# An antibody Fv against the strands of a BrnT family toxin

A phenylalanine projected from a strand of the target, a BrnT family toxin from Microcoleaceae, and met both chains of the starting antibody Fv. Isoleucines extended the nonpolar surface around it, while several glutamates offered polar contacts. All structures and binding outcomes here were computed, and none was measured.

Target sequence: MQFEWDENKNAQNLKKHGISFEEAQEIFDGIVFNAIDERFDYGEIREISIGAIQGVVIVTVAHTEKNGVIRIIWCKKSHSSRKKYLL

Starting Fv: VH: QVQLVQSGAEVKKPGSSVKVSCKASGYTKSYLNINWVRQAPGQGLEYLGIINLGSGATNYNEKFKGRVTITADKSTSTAYMELSSLRSEDTAVYYCARINEIFGPSGDGGAVWGQGTMVTVSS VL: DVVMTQSPLSLPVTLGQPASISCRSSQSVVEILGDTLLYWFQQRPGQSPRRLIYQVSNRASGVPDRFSGSGSGTDFTLKISRVEAEDVGVYYCMQLLLNSLTFGQGTKLEIK

In silico complex, binder last:
Amino acid sequence: MQFEWDENKNAQNLKKHGISFEEAQEIFDGIVFNAIDERFDYGEIREISIGAIQGVVIVTVAHTEKNGVIRIIWCKKSHSSRKKYLL
Amino acid sequence: QVQLVQSGAEVKKPGSSVKVSCKASGYTKSYLNINWVRQAPGQGLEYLGIINLGSGATNYNEKFKGRVTITADKSTSTAYMELSSLRSEDTAVYYCARINEIFGPSGDGGAVWGQGTMVTVSS
Amino acid sequence: DVVMTQSPLSLPVTLGQPASISCRSSQSVVEILGDTLLYWFQQRPGQSPRRLIYQVSNRASGVPDRFSGSGSGTDFTLKISRVEAEDVGVYYCMQLLLNSLTFGQGTKLEIK
């Protein structure tokens, strides 16, 4: 499974959300909840994926996929999501 | 549109194993979850486990942990469910299904079920 | 494990009359984004189950508007405003969390 991203966006995401795209890609090694992001017409198919890193930290990843390569657009983690996820 | 096609009916003796296949088609997402559910004659639906076809990651119903093994072949978009140490109460229709979309489908029925595979366990 | 409890388990209904099926979860089924992962499935005789309602109240594609879902917390309801002959079958509620998926016992709807 191959990943790509814009390194400037990765740096911004790390600064803004405290998680890098490198860290977030780990969710794709587990069970992933996924949906097509229909909130806007992005000119491409965008998806929202939800999974866990390190087994317990819930991460949301926005991405696209082209030619078997996943392009990460943004990601964020939520500490409160662990509580809801485990209920 | 995703379609799930399962392998054919099987008749098994107690103590043996059965392996049911589920081929997904009509969808090109790298990450597709396949759930396995069974239904004994005249009974309700019972969850067995889940696999992500992309990663091969699994999770199992604790009731069946140790007897059920779910695997995937990403190159053929096929999931497999193997149930070992078969007993007569394992006689059931076994379904694969995509049912775990969080946001609901974009104008389609995001849940898709295979046609079912009858497994009969008899001496 | 989350236990899903349905009532009634058997529901004879006169054609054209309303029907109501209750489902209770043993704990909250709200996921990370705040959505309640409570689903309703219909299984007609001899068929695979099909999804009727996703996330409490949203009808799946192709489901007639006589079906509606509602509820909050741990108590949920499926309603059929006017029962038709094709509605005969078994109805299941289901919760879906990443590490747990369970069905209610089923409610058999019959025409009396």

Binder residues carry H: for the heavy chain or L: for the light chain, and target residues have no prefix. Numbering is sequential along each chain, not by an antibody scheme. Each variant was built on, and compared with, the best design so far, called the reference.

## Heavy-chain contacts with the strands

The H:Phe103→Leu variant's predicted affinity for the target was seemingly the same as that of the reference, the starting Fv. In CDR-H3, the phenylalanine lay against Ala35, Ile48 and Ile50, and leucine covered the same patch, although H:Asn52 lost its hydrogen bond to the Gly30 backbone. In this pose the patch apparently accepted a nonpolar side chain with or without a ring. The swap was not kept.

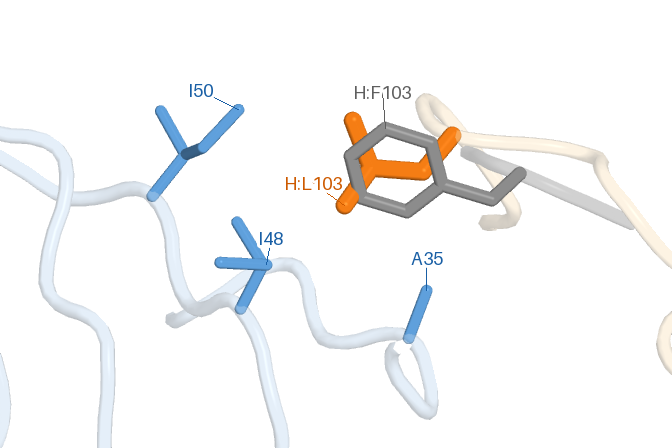
H:Phe103→Leu beside Ala35, Ile48 and Ile50, with the old side chain gray, the new one orange and target residues blue. Dashes in these pictures mark polar contacts in a single prediction; some don't hold up in repeat predictions, and the text doesn't count them.

The modelled complex bearing H:Ser30→Asp was likely about as tight as the reference complex. This CDR-H1 serine hydrogen-bonded to Glu65 through both backbone and side chain. Aspartate, a poor partner for another carboxylate, gave up those bonds and only grazed Met1, and the bond from H:Asn52 to Gly30 also went. The contacts did not explain why these losses cost so little. Serine stayed.

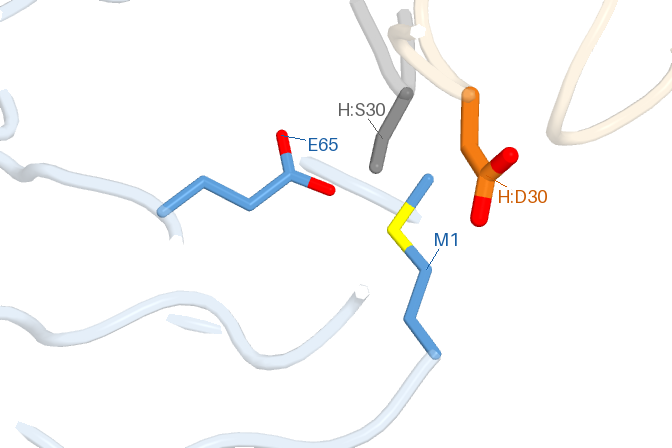
H:Ser30→Asp with target residues Met1 and Glu65.

With L:Leu98→Phe applied, binding was predicted to be maintained. The CDR-L3 leucine had no lasting contact with the target, whereas phenylalanine reached Tyr85 near the target's C-terminus. Aromatic rings often pair well, but this added contact brought no clear benefit, and the reference was unchanged.

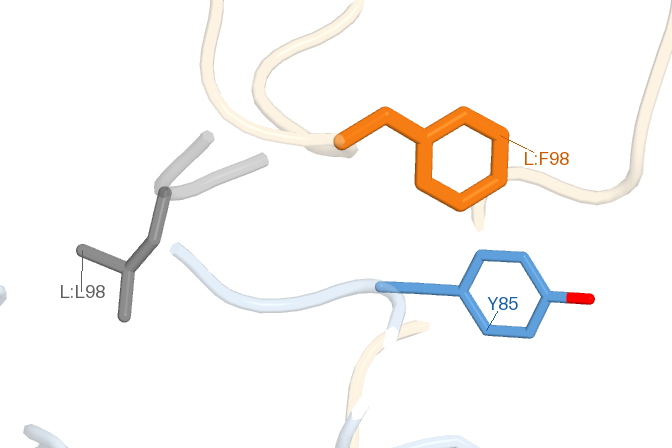
L:Leu98→Phe near target Tyr85, with the old binder overlaid on the new pose.

The computed affinity of the L:Leu33→Trp variant seemed to match that of the reference. Leucine in CDR-L1 rested on Ile50. The larger indole instead lay against Thr60 and Lys76 and hydrogen-bonded to Thr60, while H:Asn52 lost its bond to Gly30. Gains and losses may have cancelled, and leucine was retained.

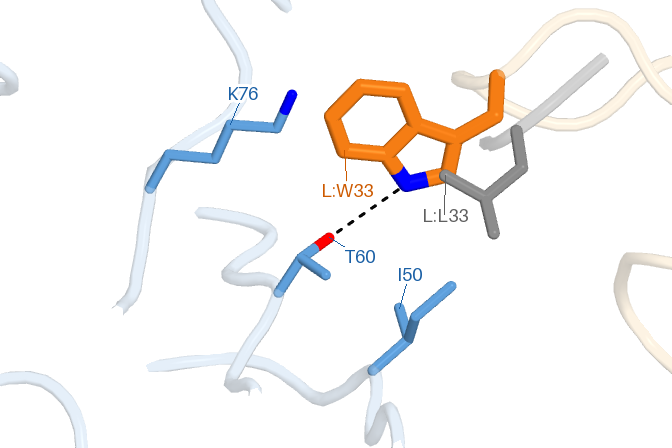
L:Leu33→Trp with target residues Ile50, Thr60 and Lys76.

The complex formed with L:Ile32→Leu was predicted to be no tighter or looser than the reference complex. Moving the branch point of this CDR-L1 side chain exchanged contacts with Ile58 and Ser81 for contacts with Ser78 and Tyr85. Elsewhere, H:Ser106 lost its hydrogen bond to Glu38. Either isomer evidently found a surface to rest on, and the starting Fv remained the reference.

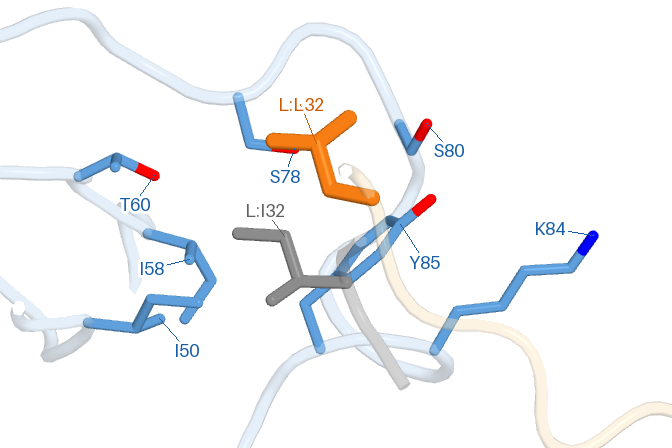
L:Ile32→Leu among target residues including Ile58, Ser78 and Tyr85.

## CDR-H3, CDR-L3 and CDR-H2

With H:Glu101→Arg applied, predicted binding was enhanced, and this variant became the reference. The CDR-H3 glutamate had only brushed Asn34. Arginine lay along Phe33 and Ala35, and its backbone hydrogen-bonded to that of Ile36, much as neighbouring strands pair.

The pose shifted too. H:Phe103 left Ala35 and made its own backbone bond with Ile36, H:Ile102 reached Glu38, and H:Tyr31 reached Val32, while H:Asn52 and H:Ser55 lost their bonds to the Gly30 backbone. Arginine formed no salt bridge, so the gain plausibly came from the backbone pairing and from replacing a carboxylate with a side chain whose long stem could cover nonpolar surface.

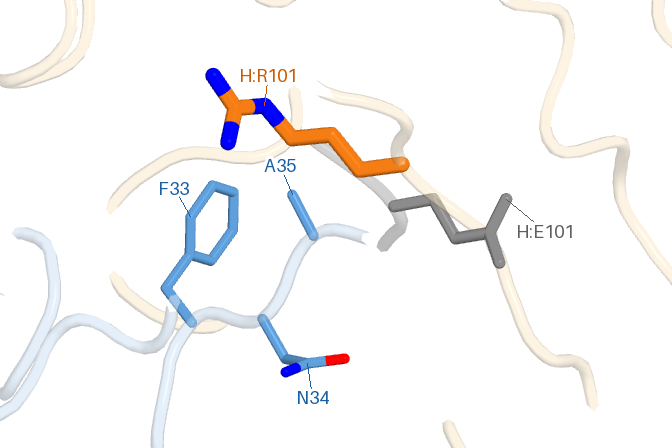
H:Glu101→Arg with target Phe33, Asn34 and Ala35, the old binder overlaid on the new pose.

Compared with the new reference, the L:Leu98→Asp variant seemingly had lower predicted affinity. Leucine made glancing contact with Tyr85, and aspartate was just as loosely placed by Tyr85, Leu86 and Leu87. No firm contact was lost, so the penalty may have come from holding an unpaired charge near hydrophobic residues, where phenylalanine had earlier been tolerated. The swap was dropped.

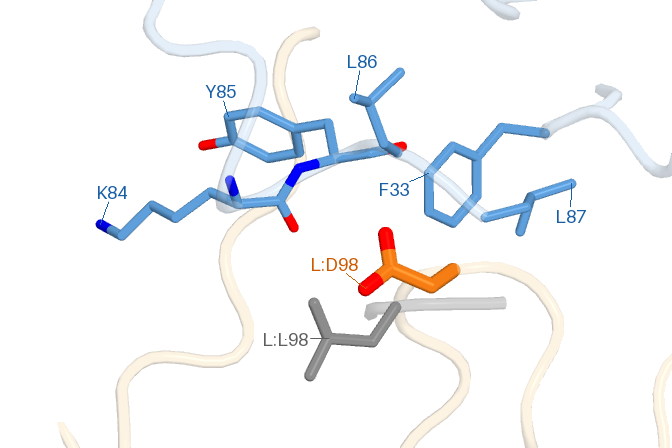
L:Leu98→Asp with target residues Phe33, Lys84, Tyr85, Leu86 and Leu87.

The modelled complex bearing H:Ile51→Lys was likely looser than the reference complex. This CDR-H2 isoleucine only skimmed target Ile31, and lysine held no contact at all. Elsewhere, H:Tyr31 gained a hydrogen bond to Glu47 and contact with His63, H:Ser55 bonded to the Asp29 backbone, and L:Ile32 came off Ile50. These mixed changes gave no clear explanation. Since this position usually faces into an antibody's heavy domain, a charge there may have unsettled the loop. Isoleucine was kept.

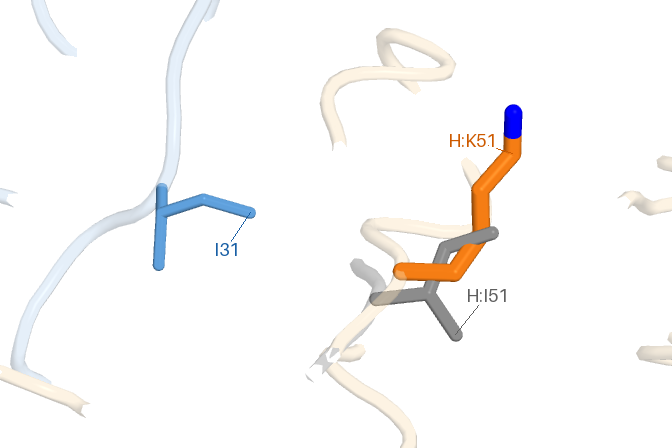
H:Ile51→Lys with target residue Ile31.

With H:Arg101→Phe applied, binding was expected to hold at the reference level. Phenylalanine reproduced arginine's contacts with Phe33 and Ala35 and its backbone bond to Ile36. Hydrogen bonds formed from H:Tyr31 to Glu47 and from H:Asn52 to the Gly30 backbone, and H:Phe103 regained Ala35, but L:Leu33 lost Ile50. The result suggested that positive charge was not what made arginine useful. Arginine remained in the reference.

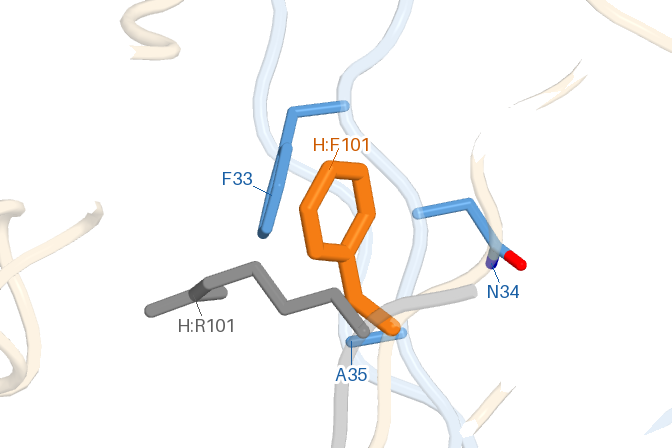
H:Arg101→Phe beside target residues Phe33, Asn34 and Ala35.

## CDR-H1 and the surface around Glu47 and Glu65

The H:Lys29→Ser variant's computed affinity appeared lower than that of the reference. Lysine formed a salt bridge with Glu47, whereas the short, neutral serine scarcely reached Glu47 or Glu65. A new hydrogen bond from H:Asn100 to Asn34 and renewed contact between H:Phe103 and Ala35 did not compensate. Lysine's length and charge probably mattered on this acidic patch, and it was retained.

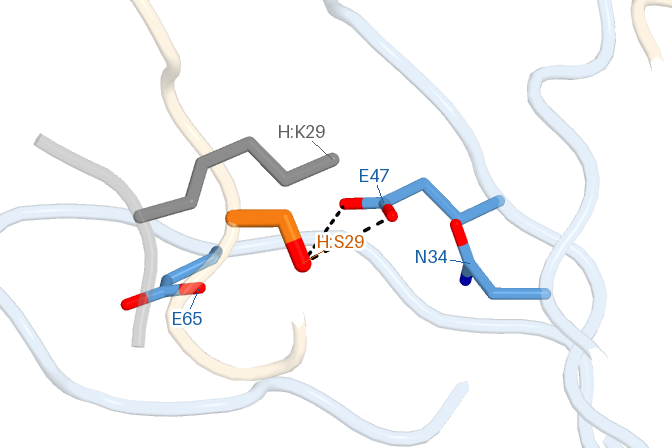
H:Lys29→Ser with target residues Asn34, Glu47 and Glu65.

The predicted complex with H:Ser30→Lys was likely no different in strength from the reference complex. Lysine gave up serine's bonds to Glu65 and, rather than pairing with that acid, hydrogen-bonded to the Gly68 backbone. H:Ser55 regained its bond to Gly30, and H:Tyr31 lost Val32. As with aspartate, the Glu65 bonds seemed dispensable in this setting. The swap was not carried forward.

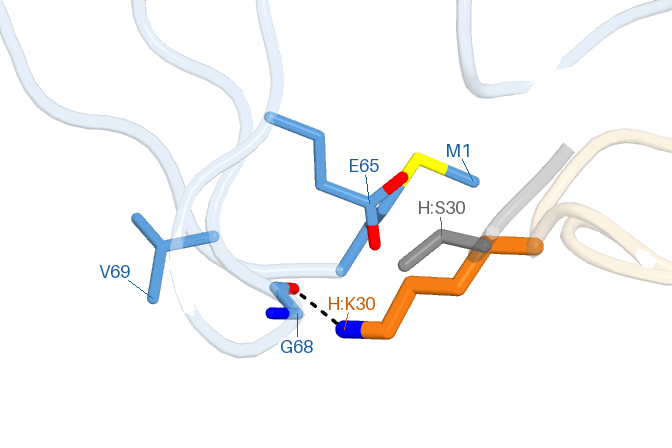
H:Ser30→Lys with target residues Met1, Glu65, Gly68 and Val69.

With H:Tyr31→Phe applied, predicted binding was greatly enhanced, and the variant became the reference. Tyrosine had rested against Met1, Phe28 and Val32. Without the hydroxyl, the ring kept those partners and also met Asn34, His63 and Ile70. Its neighbours gained as well: H:Lys29 hydrogen-bonded to Asn34, and H:Ser30 bonded to the Gly68 backbone and touched Ile70.

Burying a hydroxyl is costly unless it finds a good hydrogen-bond partner. Removing it probably let the ring settle into a largely nonpolar pocket and draw the adjoining loop closer.

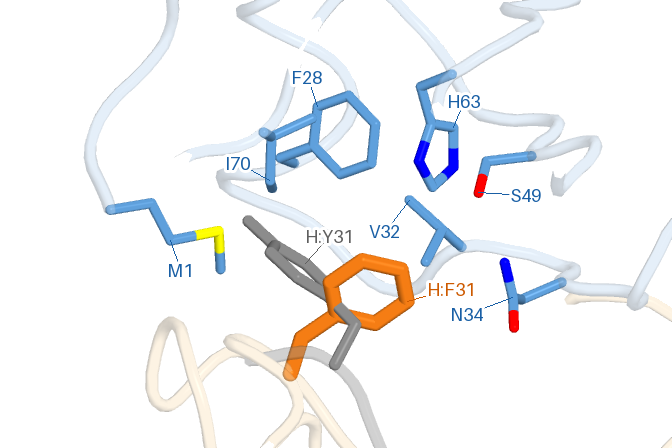
H:Tyr31→Phe among target residues including Met1, Phe28, Val32, Asn34, His63 and Ile70.

Against this reference, the H:Ser30→Thr variant's predicted affinity was seemingly far lower. Threonine preserved the bonds to Glu65 but lost serine's contacts with Met1 and Ile70 and its bond to the Gly68 backbone. Across the interface, L:Asn99 lost its hydrogen bond to the Leu86 backbone.

Aspartate and lysine had been tolerated here, but both were tried beside H:Tyr31, before serine had gained Gly68 and Ile70. One reading was that the more closely seated loop had no room for threonine's branching methyl group. Serine stayed.

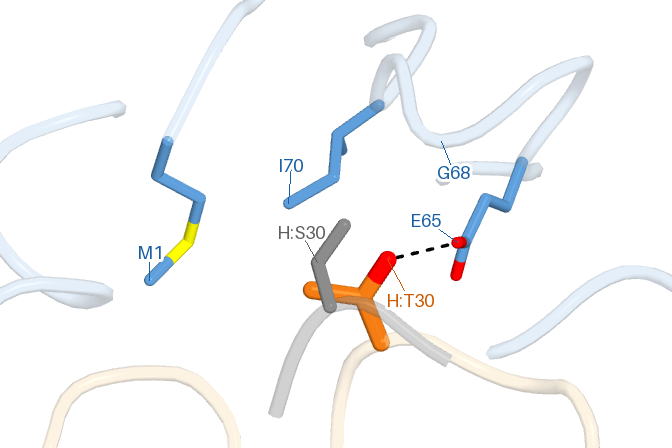
H:Ser30→Thr with target residues Met1, Glu65, Gly68 and Ile70.

## CDR-H3 along Phe33 to Glu38

The modelled complex bearing H:Ser106→Arg was likely about as tight as the reference complex. In this reference the serine no longer had a persistent target contact, and arginine reached out to form a salt bridge with Glu38. The attraction may have been offset by the cost of desolvating and ordering a flexible side chain. The swap was not adopted.

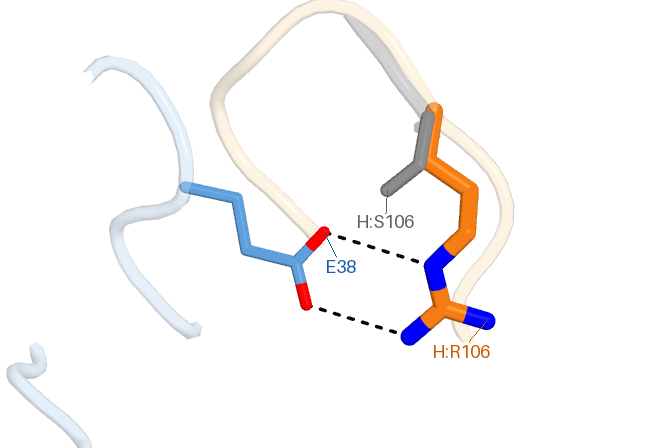
H:Ser106→Arg with target residue Glu38.

With H:Arg101→Phe applied, this time alongside H:Phe31, computed binding was maintained. The ring again kept the contacts with Phe33 and Ala35, and the backbone bond to Ile36 persisted. H:Phe103 gained Phe33 and Ala35, L:Leu96 replaced L:Glu31 and L:Leu98 against Phe33, and L:Ile32 lost Ser78. Target Phe33 could apparently be covered in different ways to similar effect, and the reference was unchanged.

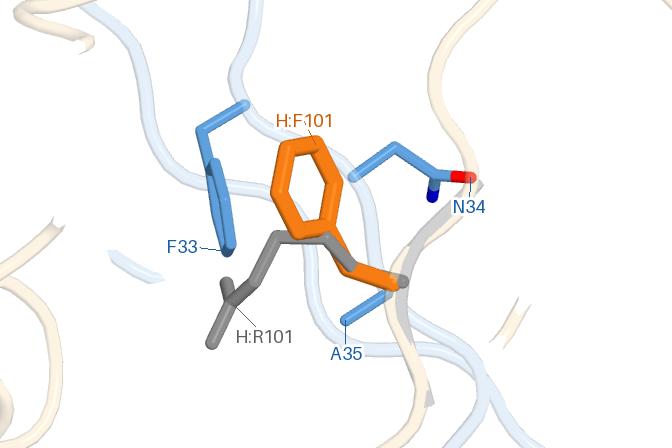
H:Arg101→Phe with Phe33, Asn34 and Ala35 of the target.

## The whole interface

The best design overall carried H:Glu101→Arg/H:Tyr31→Phe. It was predicted to bind far better than the starting Fv, and its interface was modelled with confidence.

Final Fv: VH: QVQLVQSGAEVKKPGSSVKVSCKASGYTKSFLNINWVRQAPGQGLEYLGIINLGSGATNYNEKFKGRVTITADKSTSTAYMELSSLRSEDTAVYYCARINRIFGPSGDGGAVWGQGTMVTVSS VL: DVVMTQSPLSLPVTLGQPASISCRSSQSVVEILGDTLLYWFQQRPGQSPRRLIYQVSNRASGVPDRFSGSGSGTDFTLKISRVEAEDVGVYYCMQLLLNSLTFGQGTKLEIK

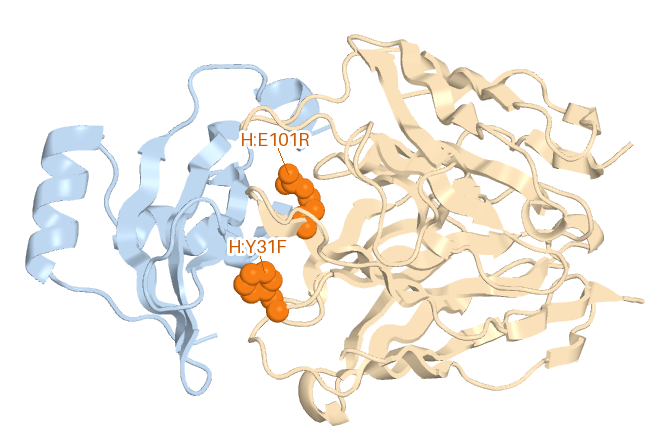
The final complex, with the target pale blue, the binder pale orange and the side chains from H:Glu101→Arg/H:Tyr31→Phe as orange spheres.

The predictions favored a closely fitted CDR-H1: an aromatic ring without a hydroxyl at H:31 for the pocket around Phe28, Val32 and Ile70, a small serine beside it at H:30, and a long, positive side chain at H:29 for Glu47. In CDR-H3 they favored backbone pairing with Ile36 and a side chain at H:101 able to cover Phe33 and Ala35, with arginine and phenylalanine serving about equally. The light chain completed the modelled interface with largely nonpolar contacts on Phe33, Ile50 and the C-terminal Tyr85 to Leu87, though no swap tried there improved it.

The predictions disfavored acidic side chains at H:101 and L:98, lysine at H:51, serine at H:29, and especially threonine at H:30 next to H:Phe31. An added aromatic contact with Tyr85 or salt bridge to Glu38 made little difference. What this target rewarded in the models was snug nonpolar packing supported by hydrogen bonds to its backbone.